# Reading a minibinder's interface with a response regulatory domain

The starting design is a 79-residue minibinder that rests its second and third helices against its target, a response regulatory domain-containing protein from Sphingomonadaceae.

Target sequence: MEHILVVEDEMIVALDLEHILASAGHEVVGIAPDTETALELAPACSLALVDINLRDGATGPAIGTEIARRYGARVVFVTANPEQIGDAARFSLGHVRKPFDQASILRAIAEARDADSPGSFPDHPMSSAAPGASA

Starting design: SSEERELDRTVREAFAALYDYFLAKGPPRKEIFDELAPIVEEMLKPLYRRFPRISESAIFYVVYRHVRQALQDLARAAQ

Modelled complex:
């Protein structure tokens, strides 16, 4: 179960996403149509679904970068314009192109969780006798 | 505040009328989404103008809560 922030300014799209996520057993911590609301809600989320174009402009890439860097949350972009993600892609675990369906959203979340699993190691050396600390 | 209460009443009354309209049609949830999307978007602009001392994000949230409740109520009525 993830605690998901939906950053989306099209209200019906946000409601569709919330329905998909709740039906899969995730908690939607909020809906944010702009940068200010997104950053207010960000401390409560483990994952954010972020659109590129919002009510305050094409601010999604900056929002996604800040959520990942400041709060360590997983970021998946959901957008009709994935080319506009730009350098923010370095801080995301994938994207879903609009229009989306339930399967594509849930697959992207599952892939984002797998990419951030304990099996993804930093620079920690592994002992030949005890691999468990690295997992 | 009295302005926030008036916003909530205004939105609630609008969705009460929309609820009756969509209930009479009895469509699947997807069809309701397709018809509802432009109605909700056109609702926000007048609300922003009518309630300039309430932030646009707060107005967005009030509308969001009422749309969510209306969709839940329509789903229950369809069962």
């Amino acid at each position: 179960m993830e605690h998901i922030l939906v950053v989306e300014d099209e209200m019906i799209v946000a409601l569709d996403l919330e329905h998909i996520l709740a039906s899969a057993g995730h908690e939607v911590v909020g809906i944010a149509p702009d940068t200010e609301t997104a950053l207010e809600l960000a401390p409560a989320c483990s994952l954010a679904l972020v659109d590129i174009n919002l009510r305050d402009g094409a601010t999604g890439p900056a929002i996604g970068t800040e959520i990942a860097r400041r709060y360590g949350a997983r970021v998946v972009f959901v957008t009709a314009n994935p080319e506009q993600i730009g350098d923010a892609a370095r801080f995301s675990l994938g994207h879903v192109r609009k229009p989306f369906d339930q399967a594509s959203i849930l697959r992207a979340i599952a892939e984002a969780r797998d990419a951030d699993s304990p099996g993804s190691f930093p620079d920690h050396p592994m002992s030949s006798a005890a691999p468990g600390a690295s997992a | 505040s009295s302005e926030e209460r008036e916003l909530d009443r205004t939105v609630r009354e609008a969705f009460a009328a929309l609820y009756d309209y969509f209930l009479a049609k009895g469509p699947p949830r997807k069809e309701i989404f397709d018809e509802l999307a432009p109605i909700v978007e056109e609702m926000l602009k007048p609300l922003y103008r009518r309630f300039p001392r309430i932030s646009e994000s707060a107005i967005f949230y009030v509308v969001y809560r009422h749309v969510r409740q209306a969709l839940q109520d329509l789903a229950r009525a369809a069962q």

Binder helix 2 lays F33, L36 and A37 against target I12, and V40 and L44 against target M11. On helix 3, F60, V63, Y64 and V67 cover a hydrophobic patch that includes target M11, L15 and I31. Binder E56 and R68 form salt bridges with target R55 and E18, respectively.

Every structure here, and every gain, loss or tie, is computed rather than measured. Changes are always to the binder, and each design is built on and compared with the incumbent, the best design so far.

## The two binding helices

Are K30R and F60W together tolerated without loss of affinity? Yes, and predicted affinity even improves. On helix 2, arginine makes a salt bridge with target D16, where lysine had no lasting partner. On helix 3, tryptophan keeps phenylalanine's contacts with target D9, M11, I31 and P33, and its ring NH adds a hydrogen bond to the backbone of that aspartate. Either change could be responsible, and both carry forward.

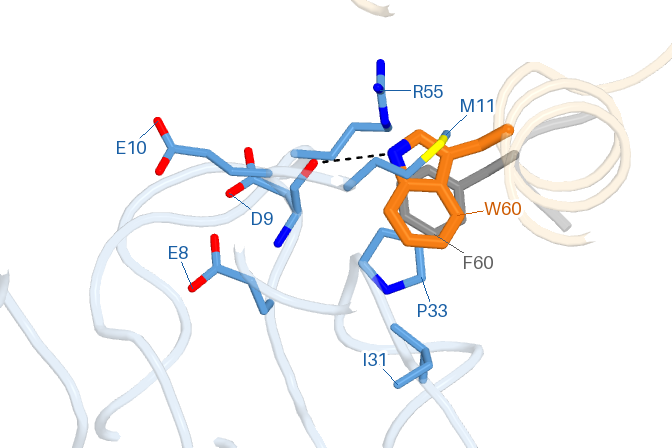
F60W is shown near target D9, M11, I31 and P33, with the old side chain gray, the new one orange and target residues blue. The close-ups each come from a single predicted structure, whose polar contacts are dashed; the discussion ignores those that don't recur across predictions.

How does F33L change binding to the target? It boosts predicted binding greatly. Phenylalanine touched target I12, L15 and D16 in the incumbent; leucine keeps the first and last, while binder R29 gains a contact with target H19. The smaller side chain may let helix 2 settle better, even though binder L44 and Y48 lose contacts. This becomes the incumbent.

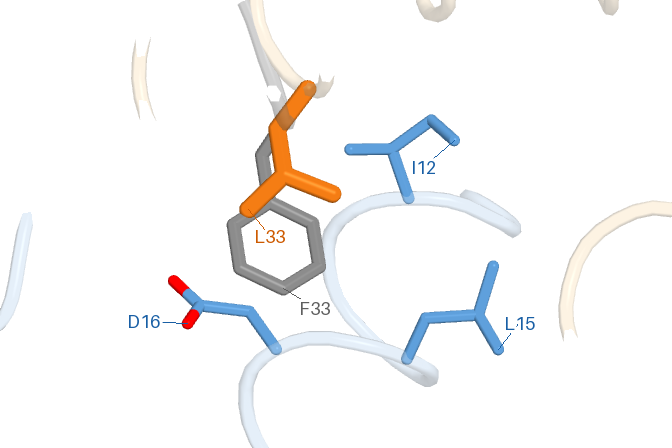
F33L is shown beside target I12, L15 and D16.

## Helix 2 and the polar rim

Do R29E and L36E leave affinity intact? No, predicted affinity drops sharply. Binder R29 lay against target H19 and L36 against target I12, but this design cannot be placed reliably. Two new carboxylates probably suit this acidic, partly hydrophobic surface poorly, though their effects cannot be separated here.

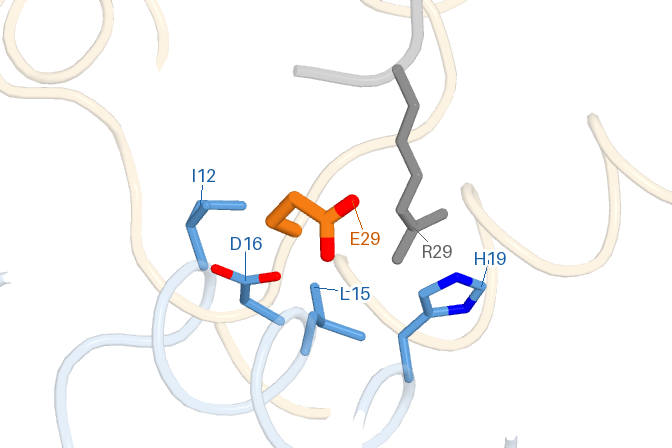
R29E is laid onto the incumbent's pose near target L15, D16 and H19.

Does R29Q disrupt association with the target? Yes, modelled association weakens. Glutamine, shorter and uncharged, fails to hold arginine's contact with target H19, which may explain the loss. R29 stays.

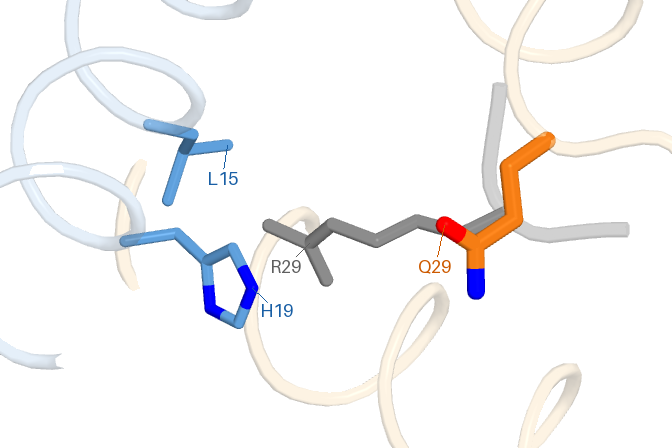
R29Q is shown with target L15 and H19.

If the budget covers only designs that improve binding, does L36D qualify? It doesn't; predicted binding falls steeply. Leucine covered target I12, and with aspartate no dependable binding arrangement emerges. The likely cost is pressing a charge against a hydrocarbon side chain that cannot replace its surrounding water.

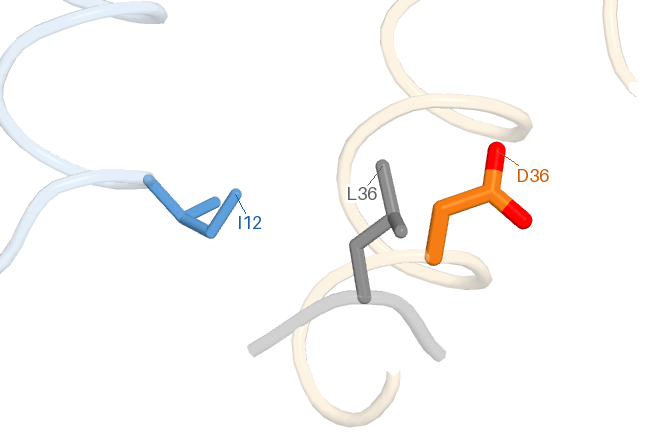
L36D is shown beside target I12.

Are R29V and E56D tolerated without loss of affinity? No, much predicted affinity is lost. Valine loses the contact with target H19, whereas aspartate on helix 3 preserves the salt bridge to target R55. That casts suspicion on R29V, although neither change is tested alone.

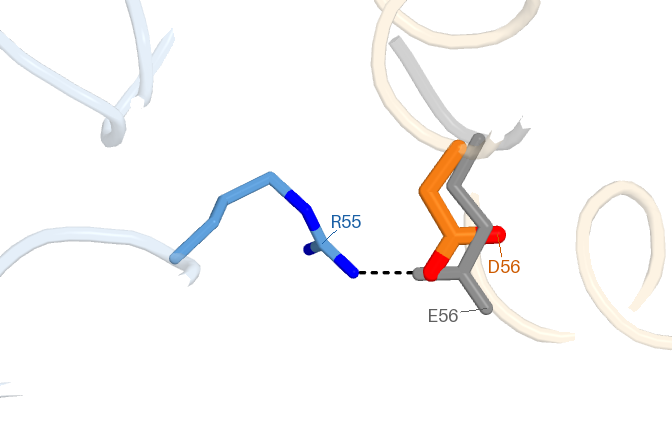
E56D is shown with target R55.

## Along the target helix from M11 to H19

What does R68P do to binding? It erodes predicted binding severely. Arginine lay along target L15 and paired with target E18; the proline design has no trustworthy placement. Proline lacks the backbone NH that helices use for hydrogen bonding, so it may distort helix 3.

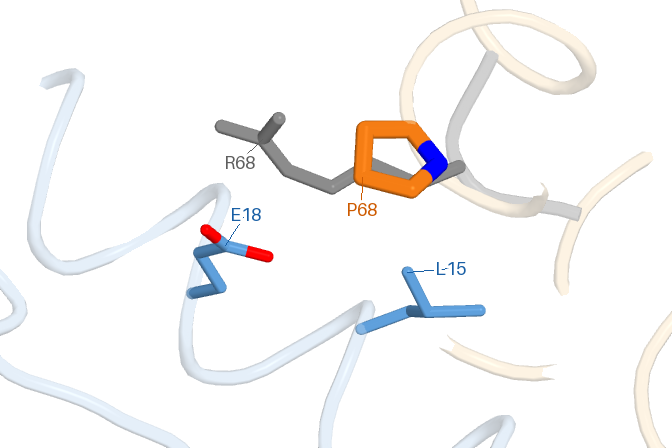
R68P is laid onto the incumbent's pose beside target L15 and E18.

Do L33F and Y64F leave affinity intact? No, computed affinity drops a long way. Binder F33 touches target I12 but not D16, and binder R29 leaves target H19. F64 keeps tyrosine's hydrophobic contacts but has no hydroxyl to bond with target E18. Undoing the earlier leucine gain could be explanation enough, so the hydroxyl cannot be assumed to matter.

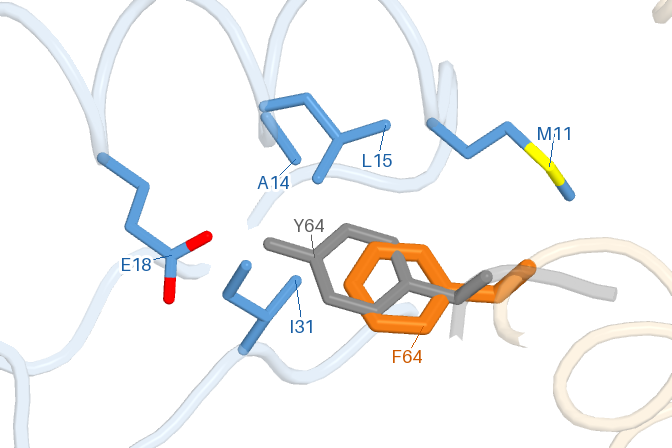
Y64F is shown among target M11, L15, E18 and I31.

Does L33P disrupt association? Yes, badly, in the prediction. Where leucine met target I12 and D16, proline only grazes the isoleucine. Binder R29 and R30 also lose their partners, target H19 and D16, suggesting that this stretch of helix 2 is disturbed.

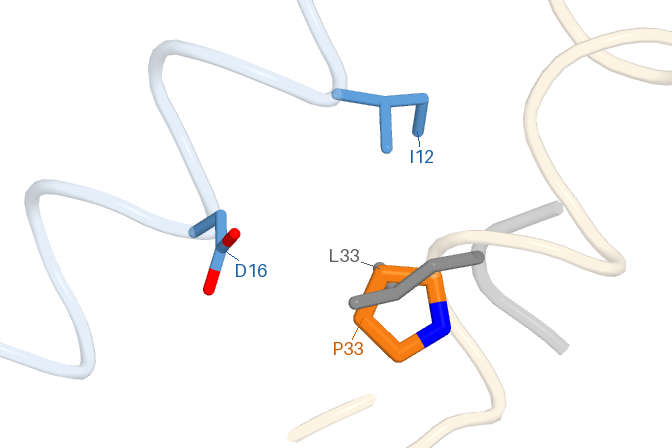
L33P is shown with target I12 and D16.

Does R68N earn a place in a budget reserved for improvements? It doesn't; predicted binding is about flat. Asparagine still touches target L15 but gives up the salt bridge to target E18. Contacts shift elsewhere, and new hydrogen bonds from binder R29 and Y64 to the target backbone may compensate. The incumbent keeps R68.

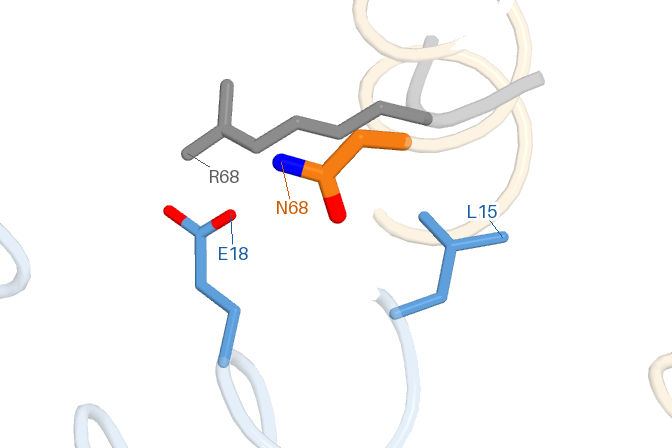
R68N is shown beside target L15 and E18.

Is R29K tolerated without loss of affinity? No, predicted affinity suffers heavily. Lysine keeps the positive charge yet loses the contact with target H19. Charge alone therefore seems insufficient: arginine's reach and flat guanidinium group may be what suits the histidine ring.

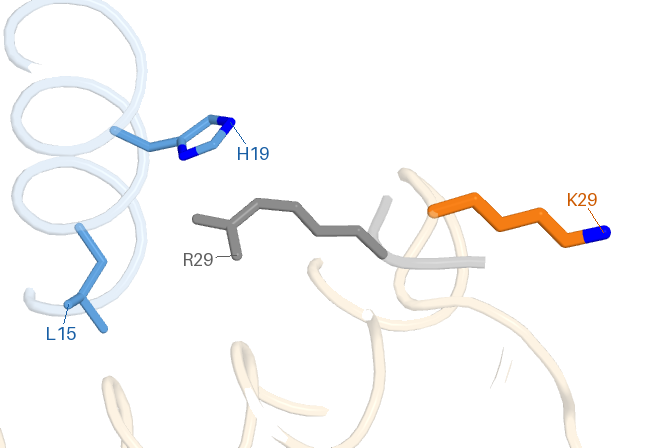
R29K is shown near target L15 and H19.

How does R68M affect binding? It erodes modelled binding. Methionine keeps the contact with target L15 and loses the salt bridge to target E18. Asparagine did likewise without a penalty, so these local contacts do not explain the decline.

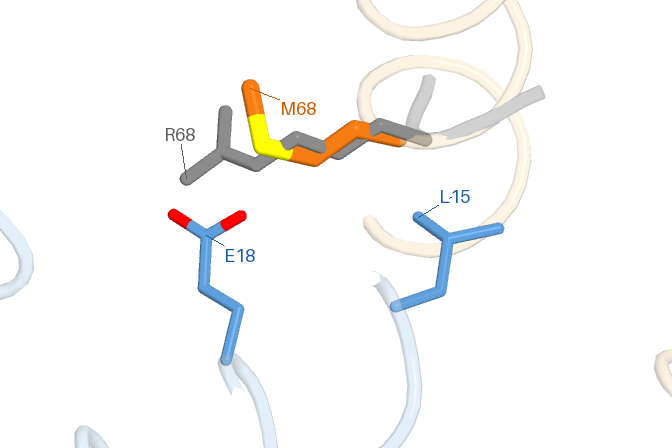
R68M is shown with target L15 and E18.

Does L33V leave affinity intact? No, expected affinity drops sharply. Valine retains target I12 but no longer reaches target D16, and binder L36 and Y61 shed contacts too. Shorter, branched near the backbone and less suited to helices, it probably cannot reproduce leucine's fit.

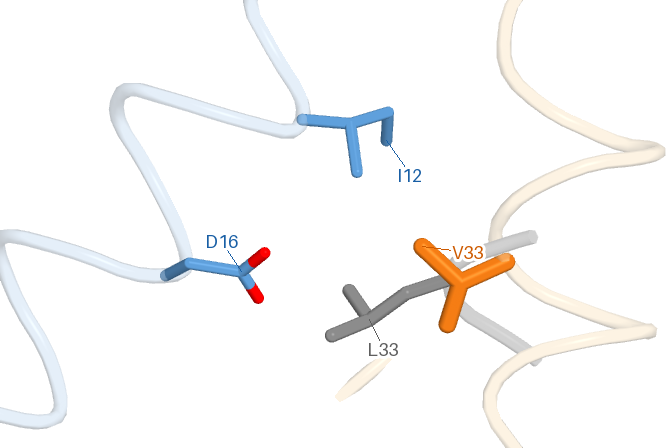
L33V is shown beside target I12 and D16.

## The hydrophobic patch and its border

Does V63R disrupt association? Yes, predicted association is severely disrupted. Valine on helix 3 sat against target M11, and the arginine design finds no convincing docking position. A long, charged side chain probably fits poorly among the nonpolar residues around that methionine.

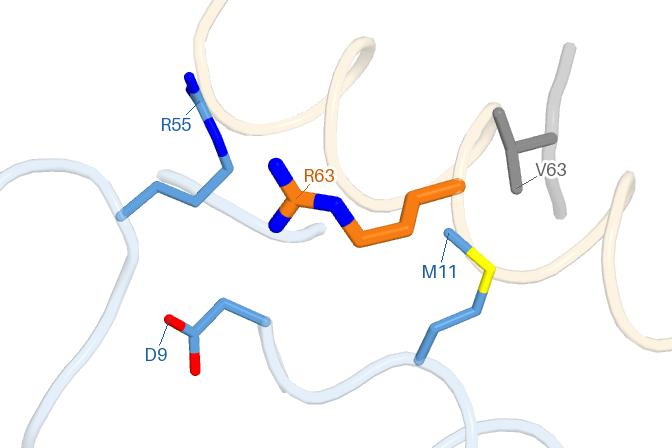
V63R is laid onto the incumbent's pose near target D9, M11 and R55.

With funds only for better binders, does Y64L qualify? It does; predicted binding goes up. Leucine keeps tyrosine's contacts with target M11, L15 and I31, and binder V67 now reaches target M11 too. Two hydrogen bonds disappear, from position 64 to target E18 and from W60 to target D9, so a better hydrophobic fit may outweigh them. This becomes the incumbent.

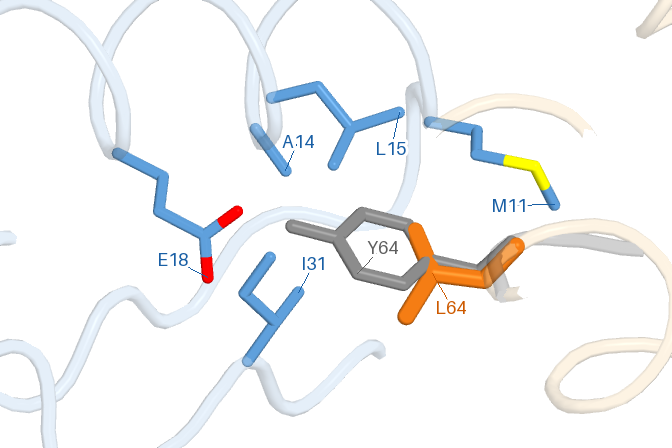
Y64L is shown among target M11, L15, E18 and I31.

Is V67A tolerated without loss of affinity? Yes, with computed affinity essentially unchanged. Valine rested on target M11 and L15, while alanine merely brushes these and target I12. The extra bulk seems to add little, but without a gain the incumbent keeps V67.

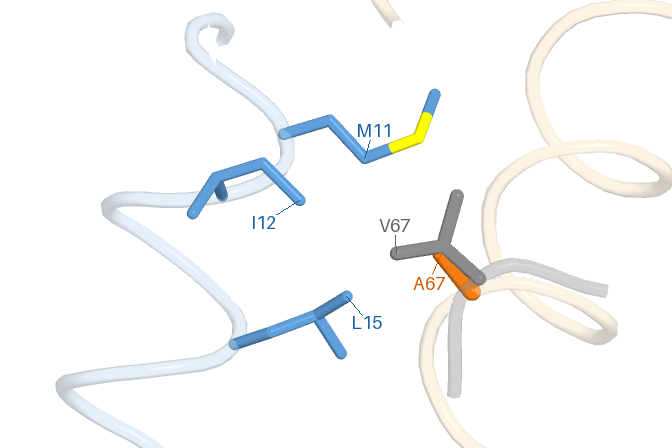
V67A is shown with target M11, I12 and L15.

What does R30K do to binding? It leaves predicted binding about as is, although the salt bridge to target D16 vanishes. This hints that F60W supplied the gain when it arrived with K30R, though the surrounding design has since changed. R30 stays.

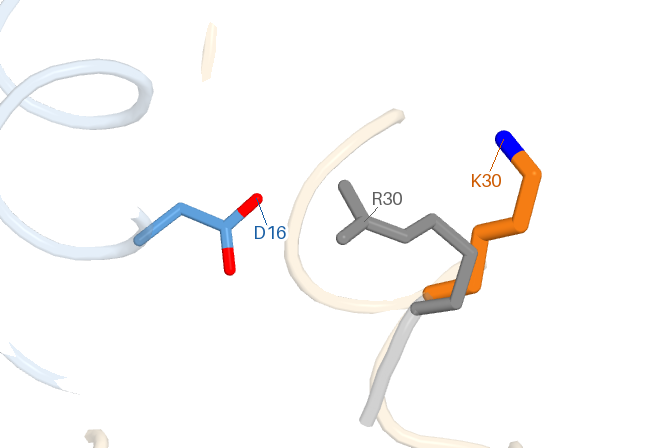
R30K is shown near target D16.

## The whole interface

The best design overall carries K30R, F33L, F60W and Y64L. It is predicted to bind far better than the start, with a confidently modelled interface.

Final design: SSEERELDRTVREAFAALYDYFLAKGPPRREILDELAPIVEEMLKPLYRRFPRISESAIWYVVLRHVRQALQDLARAAQ

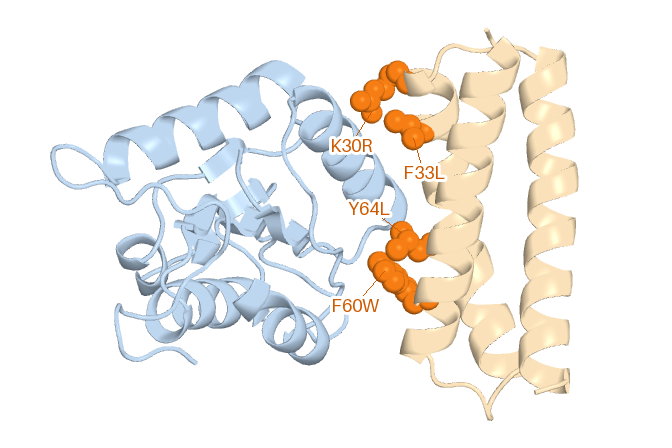
The whole final complex shows the target in pale blue and the binder in pale orange, with side chains that differ from the start as orange spheres.

The predictions favor a nonpolar face over target M11, I12, L15 and I31. On the binder, that means leucine at 33 in preference to phenylalanine or valine, leucine over tyrosine at 64, hydrophobic side chains at 36 and 63, and probably tryptophan at 60. Position 67 can be as small as alanine.

At the rim, they favor arginine at binder position 29 against target H19, where even lysine is a poor substitute. The salt bridges from binder R30 and R68 each appear dispensable, although position 68 accepts asparagine better than methionine. They disfavor charges at binder positions 36 and 63, and proline within either binding helix.